# Shaping a nanobody against a PurM-like protein

A phenylalanine on one helix of the target, a PurM-like C-terminal domain-containing protein from a Thermoplasmatales archaeon, meets all three CDR loops of the starting nanobody. Around it lie hydrophobic helical surfaces, a strand edge and several acidic side chains. All structures and binding changes described here are computed predictions, not measurements.

Target sequence: MDLKKEGNHLYLIGETKKELGGSEYAQILGLTGGVVPKTDVSLLKRSMETLLGLMEKGYIKSCHDVGEGGLAVTLAEMSIGGDVGIEVDIDGVAGGKLREDVALFSESNTRWVVEVEDKNMVEKNLRDKSIPYVYLGRVKGKSLRISMGDKLLISEDVDEVRRLWKEPIWHYMG

Starting nanobody: EVQLVESGGGLVQAGGSLRLSCVASGIIFGDKLIAWYRQPPGNERDWVATIGYFIYARADSVKGRFTVSRDNAKNTLYLQMNSLEPEDTATYYCWDFFGIIWGQGTLVTVSS

A model of the two together, with the target as the first chain:
């Protein structure tokens, strides 16, 4: 789902665990706890029903599930698809205790990124249903910018990333 | 059989440069997320950088010094390391996030 409008707010919905790509990856890197991901069926149902309701009422402007490549790929797909930049901070993900790569690339299931115009209405509905969420930042500009606190981890011009992705040789010039 | 083979490591003086390569066989890198990790002697593996799916991400510690690139025609991932410091001494690995495959690694030693 593509981003719609500069100025809108972005939220991560759901719970992020210390895992990358799957349980085998977590074990190889020494990341334990949640090694075998468990789906909380009750949270999944509440989250889907709440998000669908908010979309039907027009409070959620776009929604993208977090899948392959984690939060970073999800944000990039939404940004490139909407032809608009973002300015987000992922330091609050999972209480702010994650490694940079885990925060960016964890594939914890049962998560979404949502674009909202009215923060208060969306947050009220999420709290009322006991759905975990994290404020990420805003749709803004023409750059895909993802930070973790004072560390800028991704900073790419959306037009340049789209153009360079089609090149036979692609590299980051930092 | 899937293999990742890193190369290009060696001994270099501080301030120097090295270019590492990771050649894959048995899988196609394509647009997959592929990463460079490093393991300093006696320490855990540290994330260095990731490329794929419109993503270029780098650890803060290597920003401005290391550049990641991918040549899909050669199924090869590169790590260009500039302004090397003794703290960059480690065995460097490439890794396919979804395939659980690590290479054997290539040792980089940076002398002061």
């Amino acid at each position: 789902m593509d981003l719609k409008k500069e100025g809108n707010h972005l939220y991560l919905i759901g719970e992020t665990k210390k895992e990358l790509g799957g349980s085998e990856y977590a074990q190889i890197l020494g990341l334990t706890g949640g090694v075998v991901p468990k789906t909380d069926v009750s949270l999944l149902k509440r989250s889907m029903e709440t998000l669908l309701g908010l979309m039907e009422k027009g409070y959620i402007k776009s929604c993208h599930d977090v899948g392959e490549g984690g939060l970073a790929v999800t944000l990039a797909e939404m940004s490139i698809g909407g032809d608009v930049g973002i300015e987000v901070d992922i330091d609050g993900v999972a209480g702010g205790k994650l490694r940079e790569d885990v925060a960016l690339f964890s594939e914890s299931n049962t998560r979404w990124v949502v674009e909202v115009e009215d923060k208060n209405m969306v947050e009220k509905n999420l709290r009322d249903k006991s759905i975990p969420y994290v404020y990420l930042g805003r749709v803004k500009g023409k750059s895909l910018r993802i930070s973790m606190g004072d560390k800028l981890l991704i900073s790419e011009d959306v037009d340049e990333v789209r153009r360079l992705w089609k090149e036979p040789i692609w590299h980051y010039m930092g | 059989e899937v293999q990742l083979v890193e190369s290009g490591g060696g001994l270099v003086q501080a301030g120097g440069s090295l270019r590492l390569s990771c050649v894959a066989s048995g899988i196609i890198f394509g647009d997959k997320l592929i990463a460079w990790y490093r393991q300093p002697p006696g320490n855990e593996r540290d994330w260095v950088a990731t490329i794929g799916y419109f993503i270029y991400a780098r650890a803060d510690s290597v920003k401005g010094r290391f550049t990641v690139s991918r040549d899909n025609a050669k199924n090869t991932l590169y790590l260009q390391m500039n302004s090397l410091e003794p703290e960059d001494t480690a065995t460097y690995y490439c890794w396919d996030f979804f395939g659980i495959i690590w290479g054997q690694g290539t040792l980089v030693t940076v002398s002061s």

Numbering is sequential along each chain and follows no antibody scheme. Each mutant carries a replacement in the baseline, the best nanobody so far, and is compared with it.

1. I100N puts a polar amide in place of CDR3 Ile100, which rests against target Glu24. The predicted verdict is a large loss of binding. No reliable pose emerges, so the cause is uncertain, but isoleucine may provide nonpolar packing that asparagine cannot.

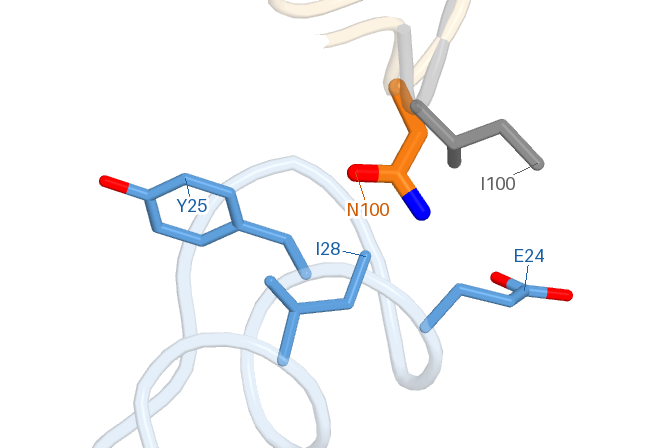
I100N laid onto the baseline pose, with the old side chain gray, the new one orange, and target Glu24, Tyr25 and Ile28 blue. Dashes in these pictures mark polar contacts in a single prediction; the text follows the consensus of the predictions, so the two can differ.

2. L33V shortens CDR1 Leu33, which touches target Phe105. The computed verdict on L33V is sharply reduced binding. The nanobody cannot be placed with confidence, perhaps because valine branches too near the backbone to reach as leucine does.

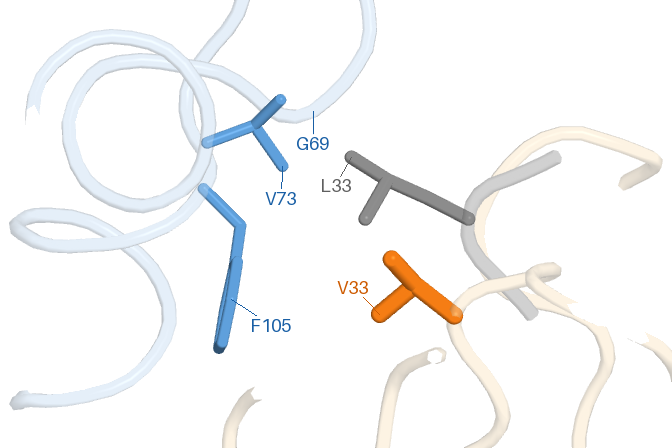
L33V beside target Gly69, Val73 and Phe105.

3. Y53H gives a smaller ring to CDR2 Tyr53, a neighbor of target Val73. Modelling estimates that binding hardly changes. In a shifted pose, histidine touches target Trp165 and hydrogen-bonds to target Tyr172 and the Leu164 backbone. Losses elsewhere, including the hydrogen bond from binder Tyr37 to target Tyr25, may cancel these gains. The baseline stands.

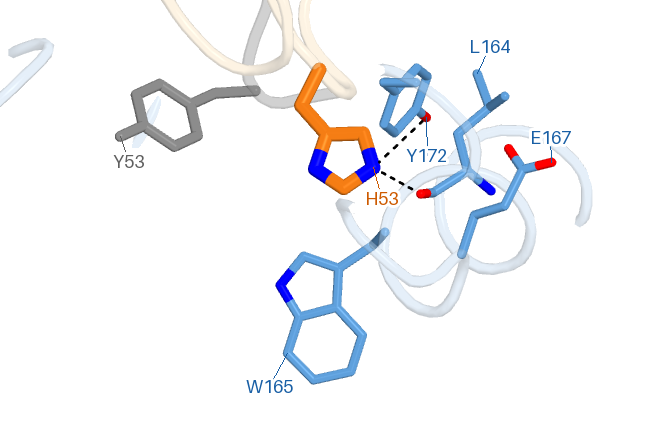
Y53H with target Leu164, Trp165 and Tyr172, the old binder laid onto the new pose.

4. Y53R exchanges the same tyrosine, still against target Val73, for a flexible, positively charged side chain. The expected effect on affinity is beneficial, and this mutant becomes the baseline. Arg53 lies against target Trp165, while binder Ile55 loses touch with target Ile154. Arginine often pairs well with an indole ring, so a cation–π attraction is a plausible reason.

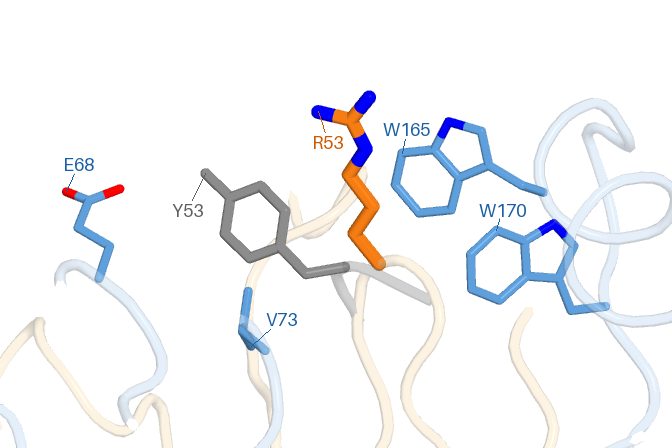
Y53R among target Glu68, Val73, Trp165 and Trp170.

5. F54Y adds a hydroxyl to CDR2 Phe54, which nestles among target Ile80, Val161 and Trp165. The predicted verdict is neutral, and phenylalanine stays. Tyrosine keeps the first two partners but loses Trp165, suggesting that this particular contact is dispensable.

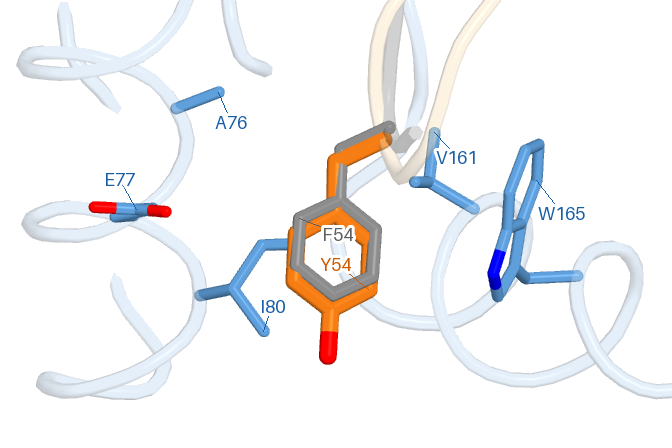
F54Y near target Ile80, Val161 and Trp165.

6. I51E places a negative charge at CDR2 Ile51, which in this baseline touches target Trp170 and Tyr172. The modelled verdict on I51E is greatly weakened binding, with no dependable pose. A carboxylate is costly to strip of water and probably suits these aromatic surroundings poorly.

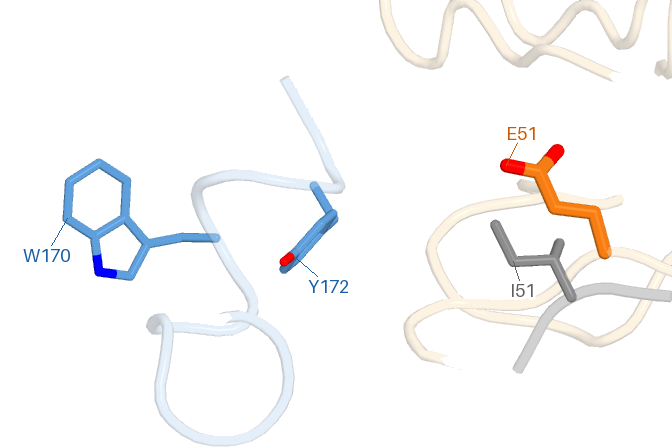
I51E beside target Trp170 and Tyr172.

7. I51D puts a shorter acid in place of that isoleucine, next to the same two target rings. Binding is estimated to fall steeply, and again the pose is unresolved. Similar results at both lengths point to charge or lost hydrophobic bulk as the cause.

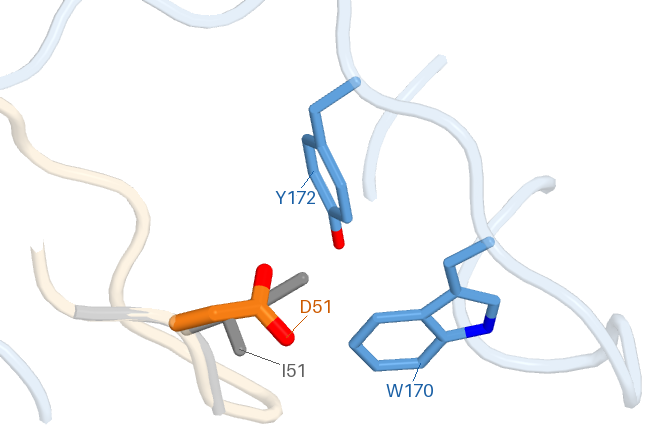
I51D laid onto the baseline pose, with target Trp170 and Tyr172.

8. R53W sets an indole where binder Arg53 meets target Trp165. The expected effect on affinity is strongly detrimental. No trustworthy pose is available to explain it. Since tyrosine and histidine are both accommodated here, the larger, rigid double ring may simply not fit.

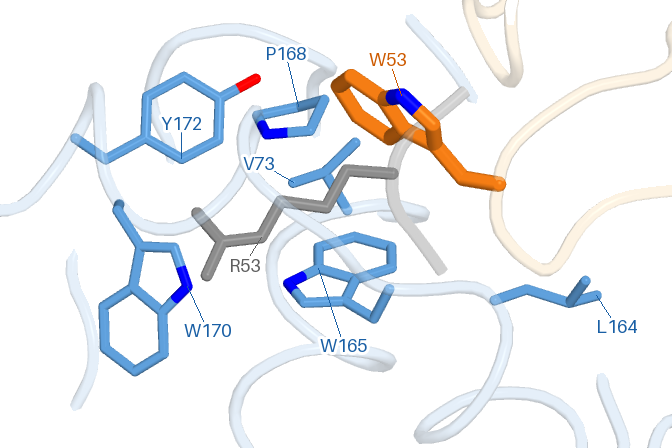
R53W among target Leu164, Trp165, Pro168 and Trp170.

9. W95N trades CDR3 Trp95, which leans on target Leu20, for a small polar residue. The prediction is a loss of binding. Asn95 finds no steady partner, and the pose moves, separating binder Arg53 from target Trp165 and binder Ile55 from target Phe105. The large ring probably helps hold the nanobody in position.

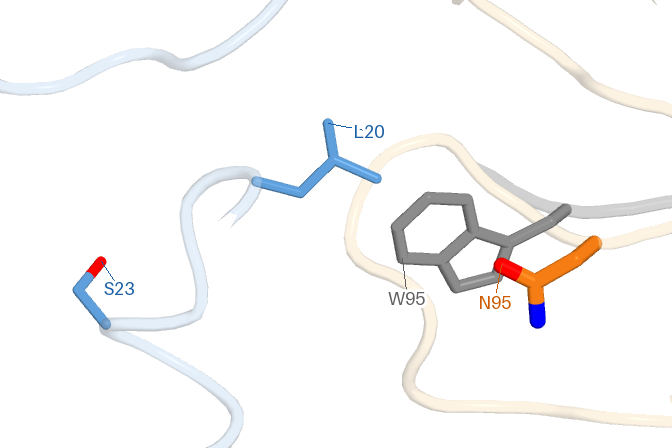
W95N near target Leu20 and Ser23.

10. L33K introduces a positive charge at binder Leu33, now in contact with target Gly69 and Val73. The computed verdict on L33K is much poorer binding, without a convincing pose. Taken with L33V, this suggests that the position needs both the reach and the nonpolar tip of leucine.

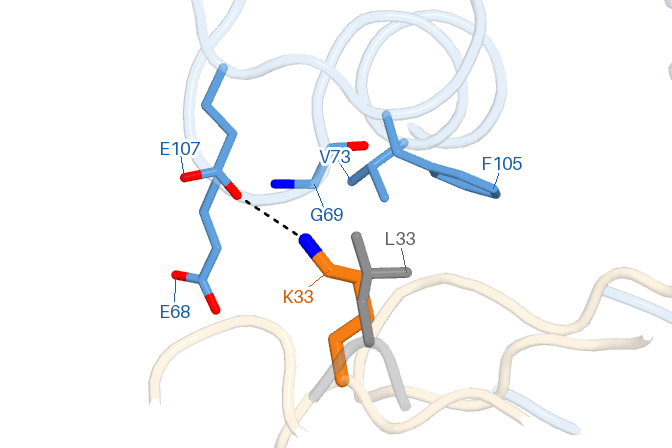
L33K with target Glu68, Gly69, Val73 and Phe105.

11. F54I makes binder Phe54 aliphatic where it meets target Ile80, Val161 and Trp165. Modelling estimates essentially unchanged binding, so the baseline is retained. Isoleucine keeps those partners and adds target Ala76, though a shift parts binder Ile51 from target Trp170. With tyrosine also tolerated, hydrophobic bulk seems to matter more here than exact shape.

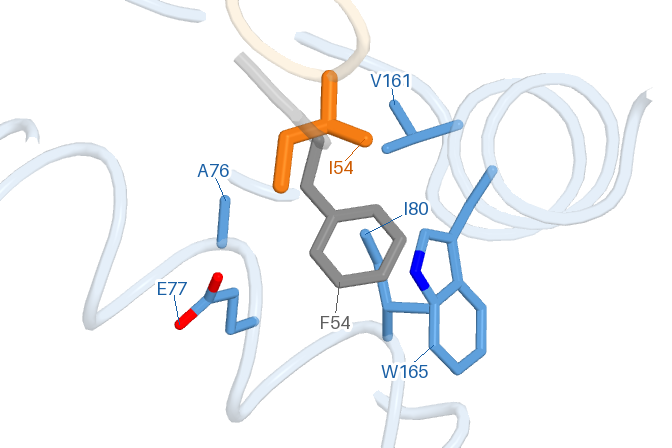
F54I among target Ala76, Ile80, Val161 and Trp165.

12. F97V shrinks CDR3 Phe97, whose ring lies against target Phe105. The expected effect on affinity is detrimental. Valine makes no lasting target contact, and in the altered pose binder Ile51 and Arg70 both leave target Trp170. It is probably too short to stand in for the ring-to-ring packing.

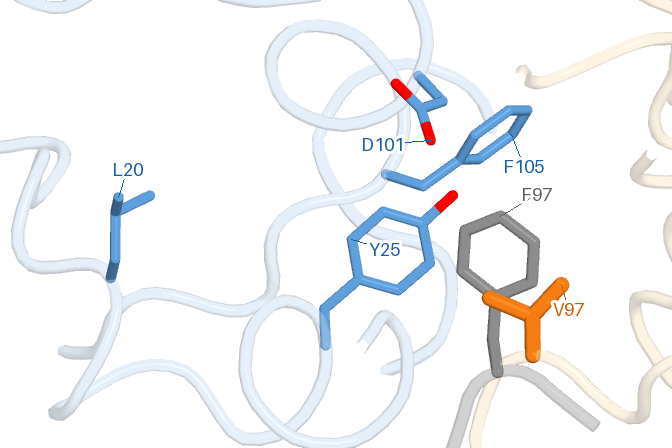
F97V near target Leu20, Tyr25, Asp101 and Phe105.

13. A59R lengthens CDR2 Ala59, which only grazes target Glu100. The predicted verdict is a gain, making Y53R+A59R the baseline. Arg59 forms a salt bridge with Glu100, and as the pose shifts, binder Glu44 forms another with target Arg99. These pairs apparently outweigh the nearby positive charge of target Lys151 and some lost packing, including that of binder Phe54 on target Ile80.

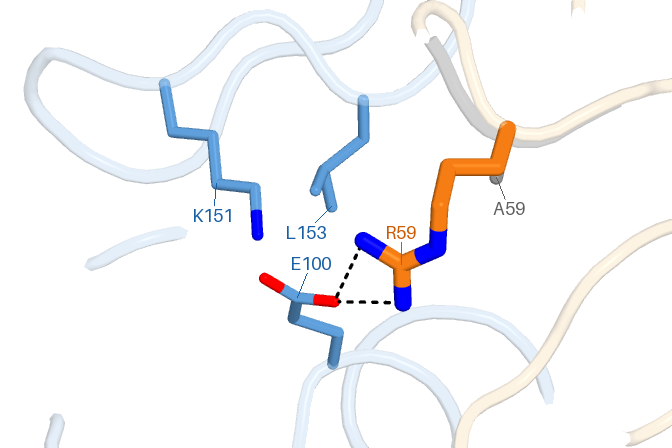
A59R with target Glu100, Lys151 and Leu153, the old binder laid onto the new pose.

14. G52S adds a side chain to CDR2 Gly52, which lightly brushes target Trp165. The modelled verdict on G52S is severely reduced binding. Serine gains no stable contact, and the nanobody moves, breaking the salt bridge from its Glu44 to target Arg99. The loop may depend on the small size or backbone freedom of glycine.

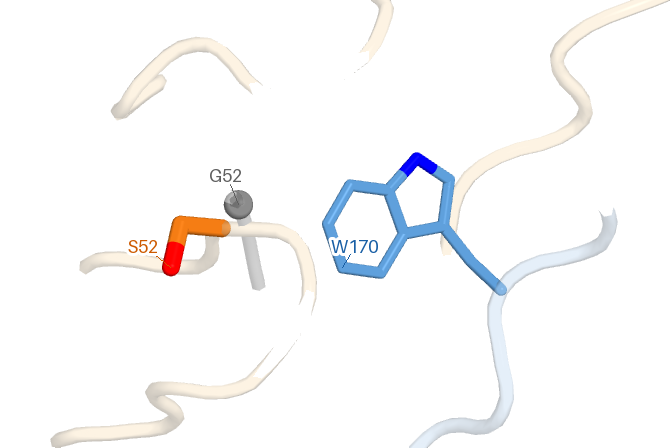
G52S beside target Trp170.

15. I55F enlarges CDR2 Ile55, which in this baseline rests on target Val73. Binding is estimated to improve, and the replacement is kept. Phe55 spans target Ala72, Val73, Ala76 and Phe105, although binder Thr50 loses its contact with Phe105. The small alanines probably leave a hollow that the ring fills better than isoleucine does.

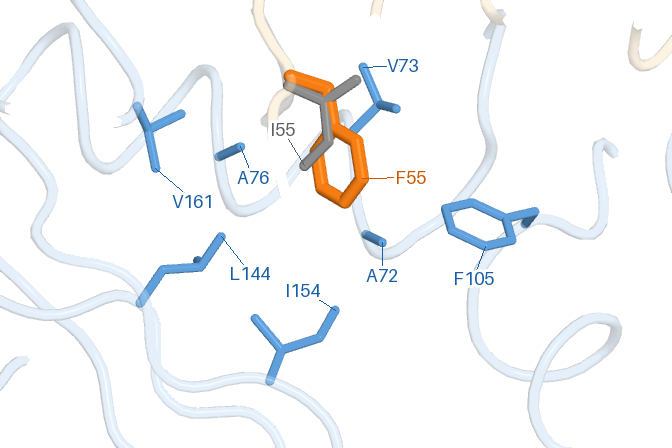
I55F among target Ala72, Val73, Ala76 and Phe105.

The best design overall is Y53R+A59R+I55F, which has a confidently modelled interface and is predicted to bind far better than the starting nanobody.

Final sequence: EVQLVESGGGLVQAGGSLRLSCVASGIIFGDKLIAWYRQPPGNERDWVATIGRFFYARRDSVKGRFTVSRDNAKNTLYLQMNSLEPEDTATYYCWDFFGIIWGQGTLVTVSS

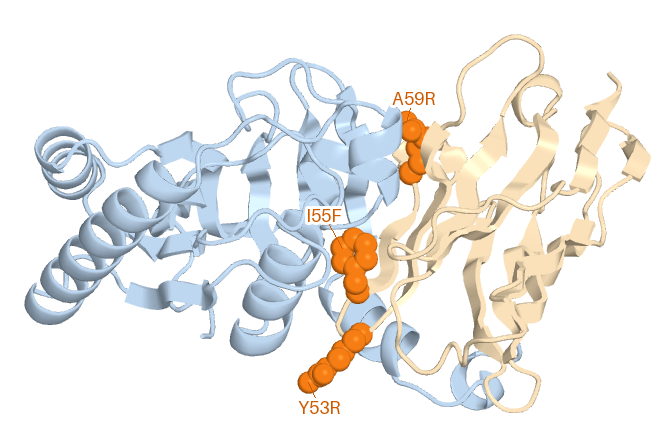
The final complex, with the target pale blue, the binder pale orange and the side chains of Y53R+A59R+I55F as orange spheres.

Against this target, the predictions favor a hydrophobic center with paired charges around it. In the center, they favor binder Phe55 and Phe97 against target Phe105, Leu33 against target Val73, and Trp95 against target Leu20. Arginine is preferred at binder position 53, beside target Trp165, and at 59, opposite target Glu100. The final model also pairs binder Glu44 with target Arg99 and binder Arg58 with target Glu156, though neither position is varied here. Binder position 54 accepts phenylalanine, tyrosine or isoleucine.

The predictions argue against acids at binder position 51, valine or lysine at 33, serine at 52, tryptophan at 53 and asparagine at 100, and against trading the rings at 95 and 97 for small side chains.